# Fitting an antibody to a 2Fe-2S protein

How can one binder satisfy cysteine-rich loops, exposed hydrophobic side chains and charges of both signs? That is the problem posed by this site on a 2Fe-2S cluster-containing protein from Gammaproteobacteria.

Target sequence: MKIHLIQRQITLDFDNQTSLLNFLEQHQIHHEYQCRSGYCGSCRVKIKKGKVSYADAPLAFIQPDEILLCCCRVESDLEIEL

Starting antibody Fv: VH: EVQLVQSGAEVKKPGESLKISCKGSGYTPKYYYYGWVRQMPGKGLEWMGIIDMDRDLTRYSPSFQGQVTISADKSITTAYLQWSSLKASDTAMYYCARLEFTDDTENIYWGQGTLVTVSS VL: DIVMTQTPLSSPVTLGQPASISCRSSQSLVNFQGDLMLSWLQQRPGQPPRLLIYKASNLDSGVPDRFSGSGAGTDFTLKISRVEAEDVGVYYCMQFHQSPLTFGGGTKVEIK

Predicted complex (target, then binder):
């Protein structure tokens, strides 16, 4: 699946073999985190387009246009405001 | 050190309003929650709800939805619990808690409690 | 809602003897990372609750090592290896896996 980082104007191929947070770090894109488990909400980002799922409904508060990089599973191509 | 200080005990009559507070001091991580817990006399603990201090968003436990208001003032690290019209059945001890989740740990800090007595 | 059931309701224990408290959840508390999202709290008489154990088995800072926690999925146990007078109080399990957060009904530990 294609992950488009809007502000950086790059597109990466992602396969859900690791968290999106870890994947971005492997590409030298560092986002803040506190818990990495969906509880604290620090890994929250906005998206313009795409869908994700969560194995467990996160405790953190998220709006319809937000995802948690640390615990989401990518279900379509994404456009992320990063 | 982290400390949560709650407002003092209250003696009220049915139908009166009330707002109690919980002020935090000491180190906090960037993201944390306050929650309120009720303990009726001689009974166990019940979560009433939690508030995301950064986003000012609240989740209530179902039995408390519409019964109380949880709010916050992030600028002074304070959470509030509020009733518009108290009932005798609101007589209880009320604890605030601060919930912090990090990579390594979960931290729960507790206030000293606020005793609310509602009687005619 | 995840229902938390504690047994026994009361645990009278001879000073210096072990105590064991059970907590069962209506659903698994294992999160996607394999962590058990269960905490144990102690409430001494007249005091606010105090965190003892998080993620089923990790002692909070300053908690004596006579306290231990274990569990799997839906079944969790708090043990006190040698009960001391200061351990008198009510013990609660609490889950952080799913909103709303919920407590067990409590277990009173007392010296007989």
């Amino acid at each position: 699946m294609k992950i488009h980082l809007i502000q950086r104007q790059i597109t990466l191929d992602f396969d859900n073999q690791t968290s999106l947070l870890n994947f971005l770090e492997q590409h030298q894109i560092h986002h803040e985190y506190q818990c990495r488990s969906g509880y604290c909400g620090s890994c929250r980002v906005k998206i313009k387009k795409g869908k994700v799922s969560y194995a467990d409904a996160p405790l953190a508060f998220i709006q319809p246009d937000e995802i948690l990089l640390c615990c989401c599973r990518v279900e379509s191509d994404l456009e992320i405001e990063l | 050190e982290v400390q949560l200080v709650q407002s003092g005990a209250e003696v009220k009559k049915p139908g009166e309003s009330l707002k109690i507070s919980c002020k935090g001091s000491g180190y906090t991580p960037k993201y944390y929650y306050y929650g309120w817990v009720r303990q009726m006399p001689g009974k166990g603990l019940e979560w009433m709800g939690i508030i995301d201090m950064d986003r000012d968003l609240t989740r209530y436990s179902p039995s408390f939805q519409g019964q109380v208001t949880i709010s916050a003032d992030k600028s002074i690290t304070t959470a509030y619990l509020q009733w518009s019209s108290l009932k005798a059945s609101d007589t209880a001890m009320y604890y605030c808690a601060r919930l912090e989740f990090t990579d390594d740990t979960e931290n729960i800090y507790w206030g000293q409690g606020t005793l609310v007595t509602v009687s005619s | 809602d995840i229902v938390m059931t504690q047994t026994p309701l009361s645990s009278p224990v001879t000073l210096g003897q072990p105590a064991s408290i059970s907590c069962r959840s209506s659903q698994s508390l294992v999160n996607f990372q394999g962590d058990l999202m269960l905490s144990w709290l102690q409430q001494r008489p007249g005091q606010p609750p105090r965190l003892l154990i998080y993620k089923a088995s990790n002692l909070d800072s300053g908690v004596p090592d006579r306290f231990s926690g274990s569990g799997a999925g839906t079944d969790f146990t708090l043990k006190i290896s040698r009960v001391e007078a200061e351990d008198v109080g009510v013990y609660y399990c609490m889950q952080f896996h799913q909103s709303p957060l919920t407590f067990g009904g409590g277990t009173k530990v007392e010296i007989k």

All structures and outcomes here are predictions from models, and none has been checked by experiment.

Binder residues are marked HC (heavy chain) or LC (light chain) and numbered sequentially along each chain; unmarked residues belong to the target. Each mutant is made from, and compared with, the parent sequence, meaning the best design so far.

## Mutant 1

What follows from HC P to T at position 29 and LC Q to R at position 33? The proline grazes Q34, while the glutamine hydrogen-bonds to S37 and the R36 backbone.

Result: Computed binding goes up, and both edits are kept. HC T29 rests against Q34, and LC R33 lies along R36 and S37, keeping the backbone bond. Closer packing at either position could be responsible.

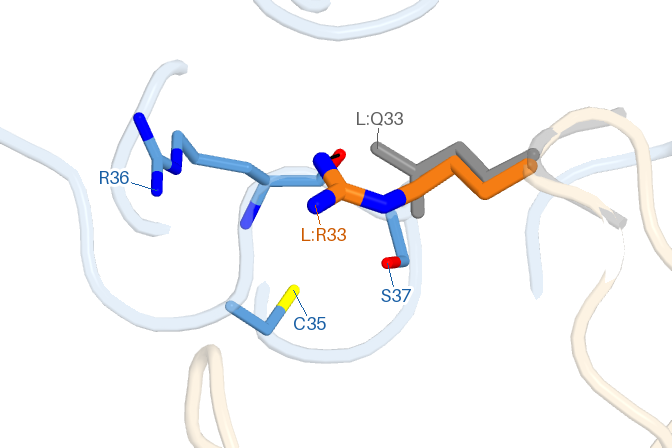
LC Q to R at position 33 beside R36 and S37, with the old side chain gray, the new one orange and target residues blue. Each close-up shows one of several predicted models, with close polar atoms joined by dashes; the text counts only contacts that most of the models share.

## Mutant 2

HC R55 pairs with E66 near the like-charged R44, HC T58 brushes F61, and LC L101 just reaches L59. What about HC R to K at position 55, HC T to S at position 58 and LC L to F at position 101?

Result: This mutant is superior by the score and becomes the parent sequence. The HC contacts are unchanged, while LC F101 packs against L59. That hydrophobic contact is a plausible cause, though it is not tested alone.

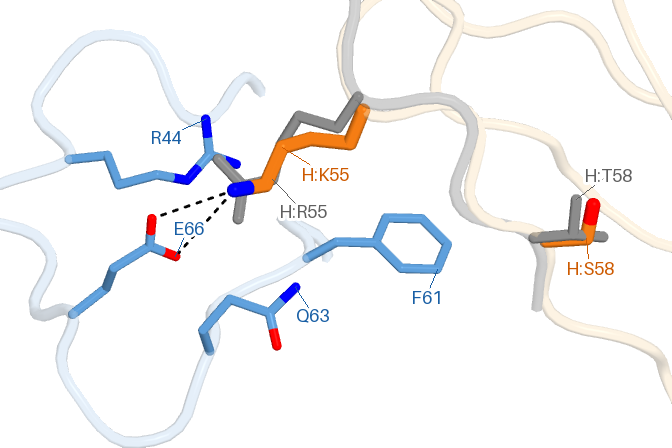
HC R to K at position 55 and T to S at position 58, with R44, F61 and E66.

## Mutant 3

What comes of HC T to S at position 29, HC S to T at position 58, LC R to Q at position 33 and LC F to L at position 96? HC T29 holds Q34, LC R33 lines R36 and S37, and the other two skim F61 and Y39.

Result: Computed binding goes down. HC S29 hardly reaches Q34 and LC Q33 stops packing against R36, which suggests that the smaller side chains fit this loop more loosely.

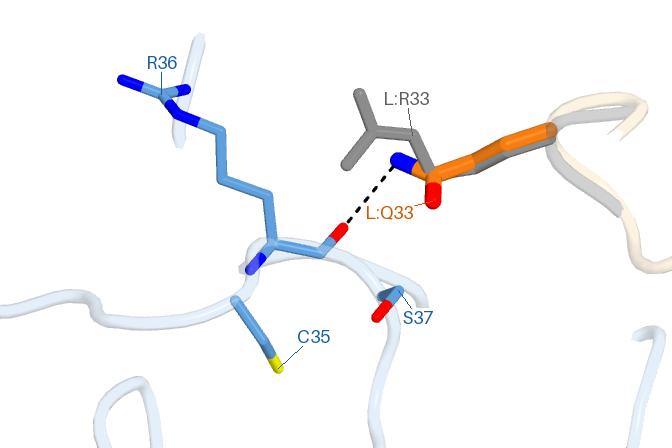
LC R to Q at position 33, with C35, R36 and S37.

## Mutant 4

HC T29 hydrogen-bonds to Q34 and LC N31 to Y39, while HC D54 has no lasting contact. How do HC T to S at position 29, HC D to Y at position 54 and LC N to D at position 31 fare?

Result: The combination is inferior by the score. Both hydrogen bonds survive, but HC K30 loses its salt bridge to E32. One possible cost is placing the acidic LC D31 near D56.

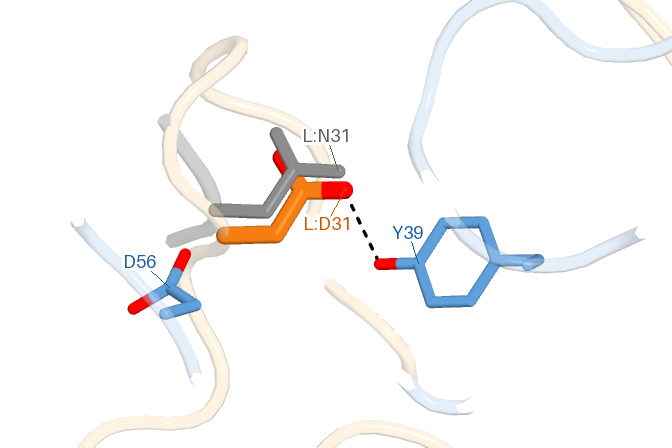
LC N to D at position 31, with Y39 and D56.

## Mutant 5

What happens with HC Y to F at position 32 and HC D to E at position 52? The tyrosine has no stable target contact, and the aspartate leans on F61.

Result: Computed binding falls. HC E52 gains a salt bridge to R44 and a bond to the F61 backbone, but HC Y33 leaves F61 and LC N31 loses its bond to Y39. The losses may outweigh the gains, and neither edit can be singled out.

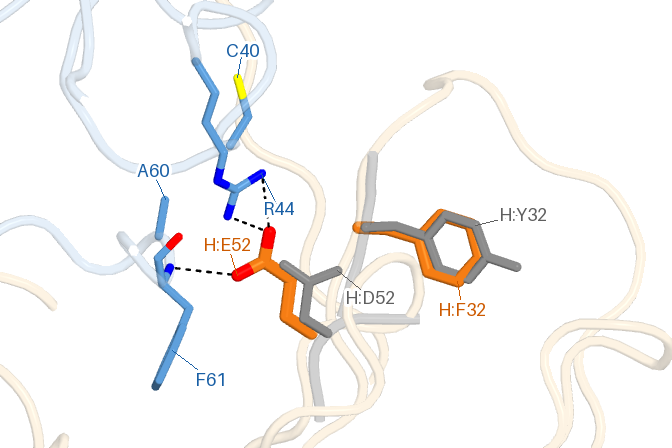
HC D to E at position 52 and Y to F at position 32, with R44 and F61.

## Mutant 6

HC T29 packs against and bonds to Q34, whereas HC D54 has no regular partner. What do HC T to S at position 29 and HC D to Y at position 54 do by themselves?

Result: Computed binding is about level, so the parent sequence stays. HC S29 keeps the hydrogen bond, and HC Y54 grazes R44. The comparison points to LC D31 as the liability in mutant 4.

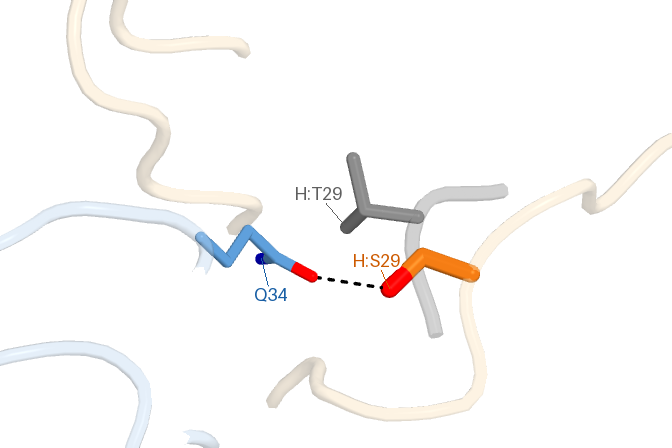
HC T to S at position 29, with Q34.

## Mutant 7

How does the design respond to HC D to H at position 52, HC D to N at position 103 and LC F to M at position 96? In order, the old residues touch F61, form a salt bridge with R36 and brush Y39.

Result: Computed binding drops sharply. HC H52 and LC M96 add hydrogen bonds to C40 and Y39, but HC N103 keeps only its backbone bond to Q34. Removing the charge partner of R36 probably contributes.

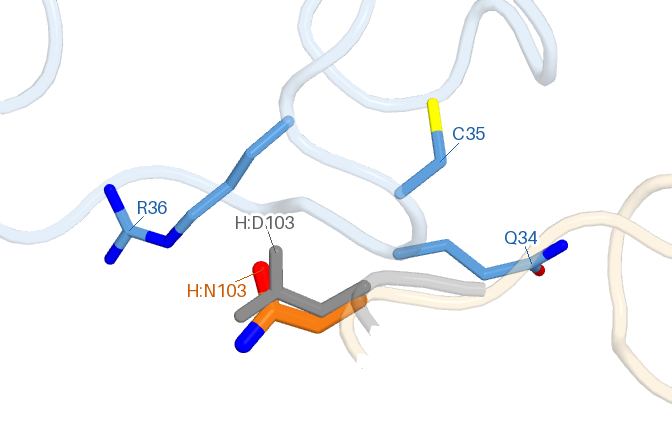
HC D to N at position 103, with Q34 and R36.

## Mutant 8

HC T105 makes no persistent contact, and LC N31 bonds to Y39. What is the effect of HC T to K at position 105 with LC N to D at position 31?

Result: By the score, the pair is inferior. LC D31 still bonds to Y39, but HC D103 loses its salt bridge to R36. As in mutant 4, an acid near D56 may be unwelcome.

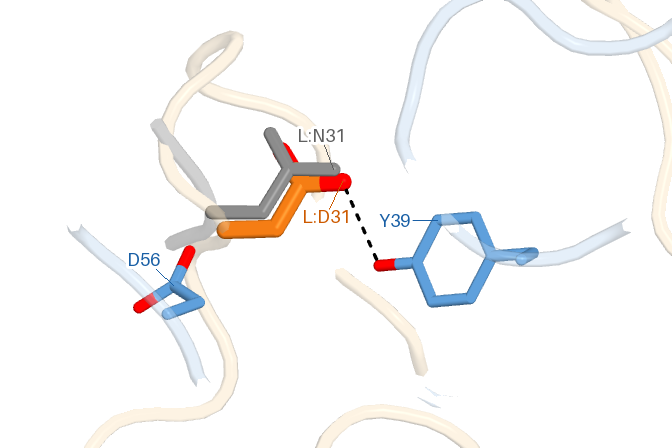
LC N to D at position 31, with Y39 and D56.

## Mutant 9

What about HC Y to I at position 33, HC S to W at position 58, LC F to L at position 32 and LC F to M at position 101? HC Y33 spans Y39, L59 and F61, and HC S58 skims F61. LC F32 meets S37, D56 and C71, and LC F101 meets L59.

Result: The mutant is far inferior by the score. HC I33 retains only L59, and LC L32 trades S37 and D56 for A55. The aromatic rings likely cover surface that their replacements cannot.

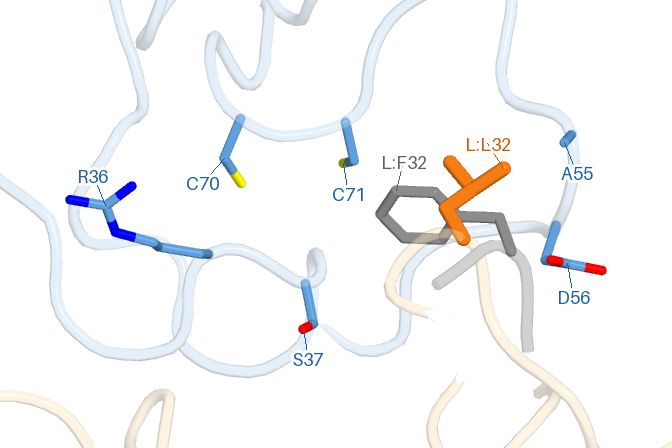
LC F to L at position 32, with S37, A55, D56 and C71.

## Mutant 10

HC Y31 bonds to E32 and lies over Q34, C40 and S42, while HC Y33 and HC F101 share Y39 and L59. What follows from HC Y to E at position 31, Y to W at position 33 and F to M at position 101?

Result: Computed binding goes down steeply. HC E31 pairs with R44 but abandons E32, HC W33 lacks the bond to the Y39 backbone, and HC M101 misses L59. A new salt bridge apparently cannot repay those losses.

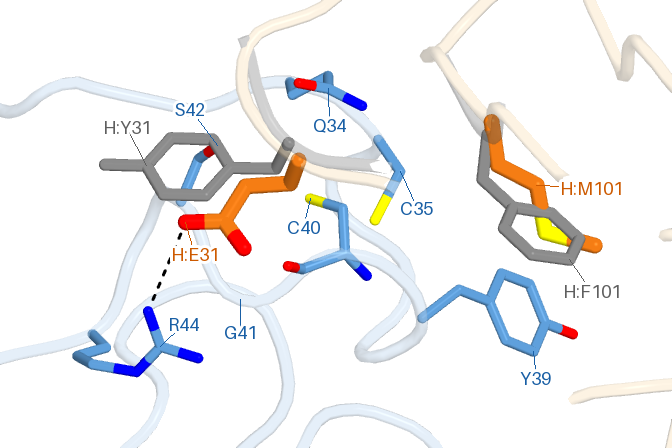
HC Y to E at position 31 and F to M at position 101, with Q34, Y39 and R44.

## Mutant 11

How do HC T to S at position 29, LC R to Q at position 33 and LC M to L at position 37 perform? The threonine sits against Q34, the arginine against R36 and S37, and the methionine against Y39.

Result: Computed binding declines. LC L37 preserves the Y39 contact, but Q34 is held more loosely, and R36 loses both its packing with LC position 33 and its salt bridge to HC D103. A slacker grip on this loop is the likely cause.

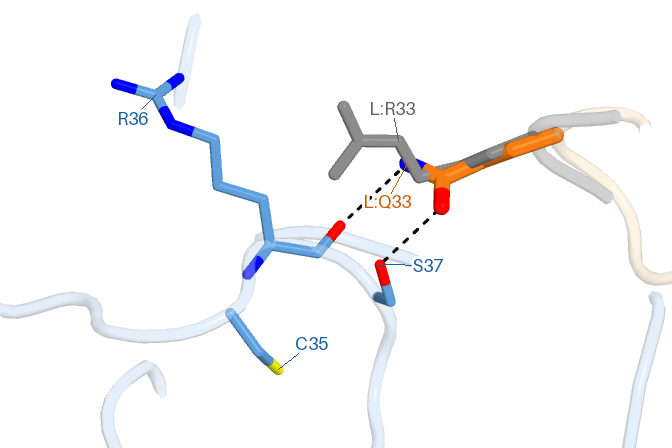
LC R to Q at position 33, with C35, R36 and S37.

## Mutant 12

What comes of HC Y to D at position 31, Y to G at position 33, R to E at position 59 and D to T at position 103? Their present partners include E32, Y39, L59 and R36, respectively.

Result: This design is far inferior by the score. Its position on the target cannot be modelled reliably, so its contacts are unknown. Too many anchors have probably gone at once.

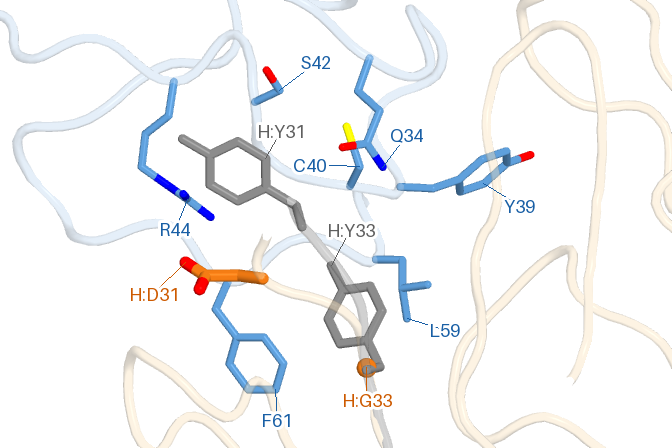
HC Y to D at position 31 and Y to G at position 33, overlaid on the parent sequence's pose near Q34, Y39 and F61.

## Mutant 13

HC K30 pairs with E32, HC S58 grazes F61, and LC F32 covers S37 and C71. What happens with HC K to N at position 30, HC S to W at position 58 and LC F to N at position 32?

Result: There is a large fall in computed binding. HC N30 lets go of E32, and LC N32 makes only glancing contacts. Mutant 6 loses the same salt bridge without evident cost, so suspicion falls more on the missing ring or the bulky HC W58.

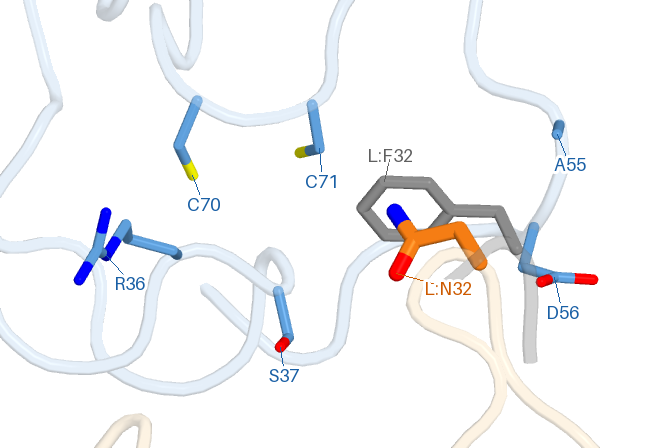
LC F to N at position 32, with S37, D56 and C71.

## Mutant 14

What is the effect of HC K to D at position 55, L to F at position 57, S to W at position 58 and T to Q at position 102? The lysine pairs with E66, the leucine and serine border F61, and the threonine brushes Q34 and C35.

Result: Computed binding goes far down. HC D55 loses E66, and although HC F57 touches F61, HC Y33, HC D52 and HC R59 no longer pack there. Both the broken charge pair and the disturbed packing may matter.

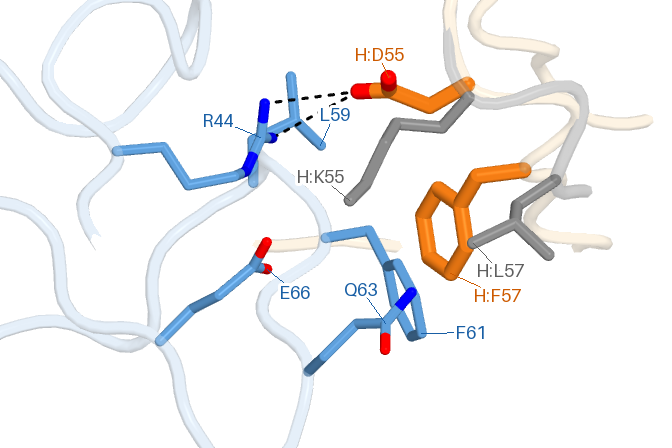
HC K to D at position 55 and L to F at position 57, with R44, F61 and E66.

## Mutant 15

What about HC D to E at position 52, D to Y at position 54, D to E at position 104 and T to K at position 105? Of these, only HC D52 has a steady contact, with F61.

Result: Computed binding goes up, and all four edits enter the parent sequence. HC E52 forms a salt bridge with R44, packs against A60 and bonds to the F61 backbone; the others touch little or nothing. The longer acid may help, but it also appears in mutant 5, so the contacts do not fully explain the gain.

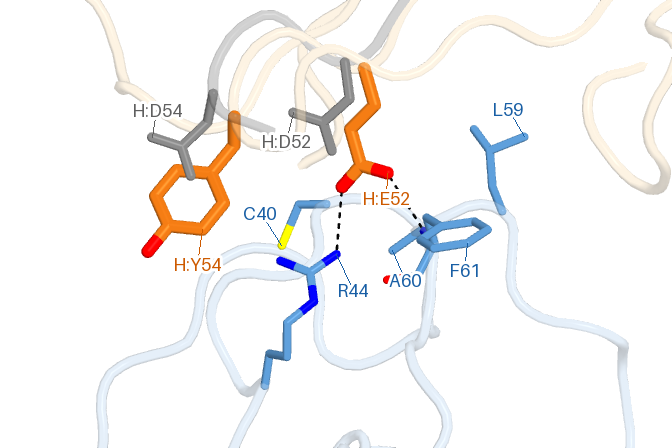
HC D to E at position 52 and D to Y at position 54, with R44, A60 and F61.

## Mutant 16

HC E52 pairs with R44 and HC K55 with E66, while HC L57 touches F61 and HC T102 skims Q34 and C35. How do HC E to F at position 52, K to H at position 55, L to Y at position 57 and T to D at position 102 fare?

Result: They are inferior by the score. HC Y57 adds a bond to the L59 backbone, but both salt bridges disappear, which probably costs more.

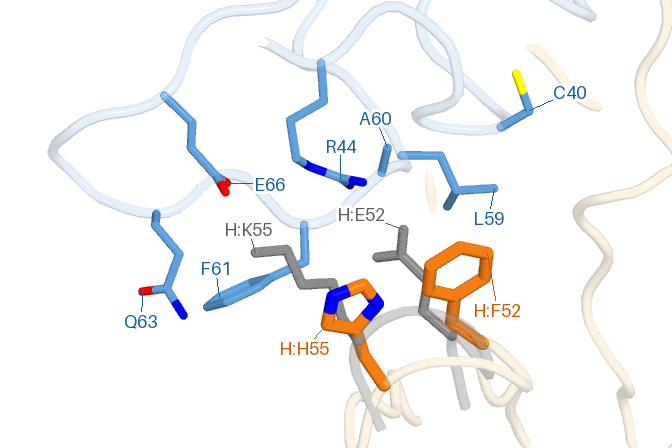
HC E to F at position 52 and K to H at position 55, with R44, F61 and E66.

## Mutant 17

What follows from HC Y to S at position 31 and LC F to K at position 32? The tyrosine covers E32 and C40 through S42, and the phenylalanine covers S37, D56 and C71.

Result: Computed binding goes down markedly. HC S31 bonds to C40 and S42 but loses E32, while LC K32 scarcely reaches D56 and C71. New polar contacts seem a poor substitute for broad aromatic packing.

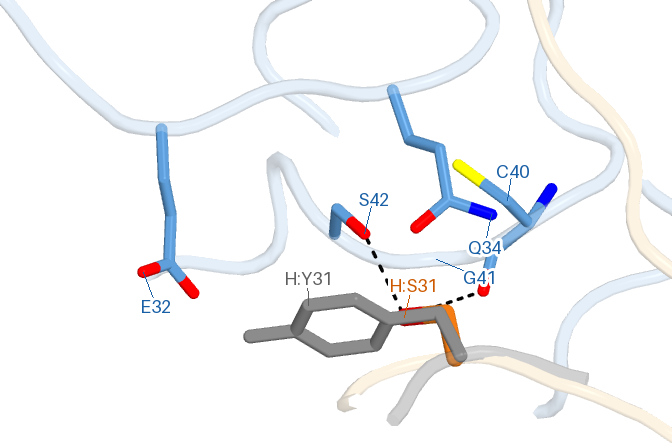
HC Y to S at position 31, with E32, C40 and S42.

## Mutant 18

HC Y33, HC F101 and LC F101 surround L59, and HC L57 rests on F61. What comes of HC Y to L at position 33, HC L to F at position 57, and F to M at position 101 in both HC and LC?

Result: By the score, the mutant is greatly inferior. HC F57 keeps F61, but HC L33 only grazes Y39 and L59, and neither methionine holds L59. Dismantling this aromatic cluster is the likely reason.

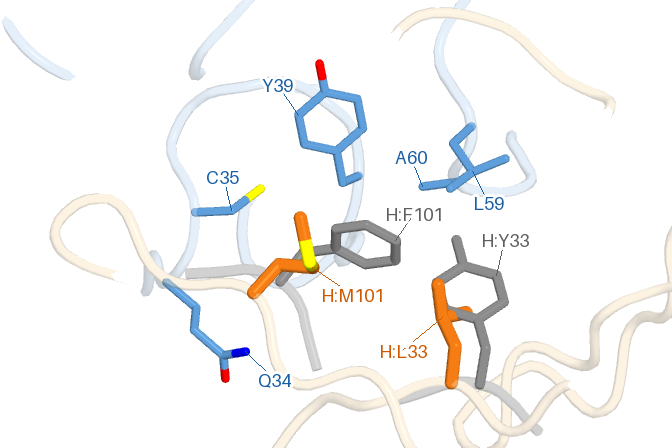
HC F to M at position 101 and Y to L at position 33, with Y39, L59 and A60.

## What does this target want from a binder?

The best design is mutant 15, which also carries the edits of mutants 1 and 2. Its computed binding is far above that of the start, and its interface is predicted with confidence.

Final sequence: VH: EVQLVQSGAEVKKPGESLKISCKGSGYTTKYYYYGWVRQMPGKGLEWMGIIEMYKDLSRYSPSFQGQVTISADKSITTAYLQWSSLKASDTAMYYCARLEFTDEKENIYWGQGTLVTVSS VL: DIVMTQTPLSSPVTLGQPASISCRSSQSLVNFRGDLMLSWLQQRPGQPPRLLIYKASNLDSGVPDRFSGSGAGTDFTLKISRVEAEDVGVYYCMQFHQSPFTFGGGTKVEIK

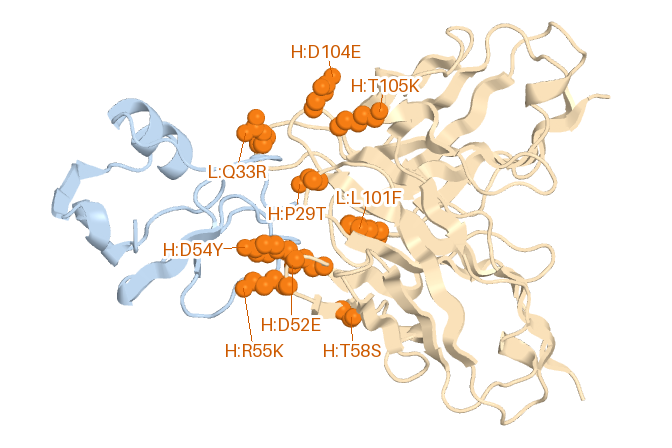
The final complex, with the target pale blue, the binder pale orange and side chains that differ from the start as orange spheres.

The predictions favor an aromatic core: HC Y31 over E32 and C40 through S42, HC Y33 and HC F101 on Y39 and L59, LC F101 on L59, and LC F32 across S37, D56 and C71. Tyrosine suits HC positions 31 and 33 because it can both pack and hydrogen-bond.

Around that core, they favor HC T29 on Q34, LC R33 along R36 and S37, and complementary charges. These are HC K55 facing E66, HC E52 facing R44 (in the company of mutant 15's other edits) and HC D103 near R36, although the final model lacks that last salt bridge.

They disfavor trading the core rings for smaller or polar side chains, removing those charges, and placing an acid at LC position 31. Tryptophan at HC position 58 appears only in mutants with much lower computed binding. Because the edits come in groups, most of these preferences are inferences from combinations.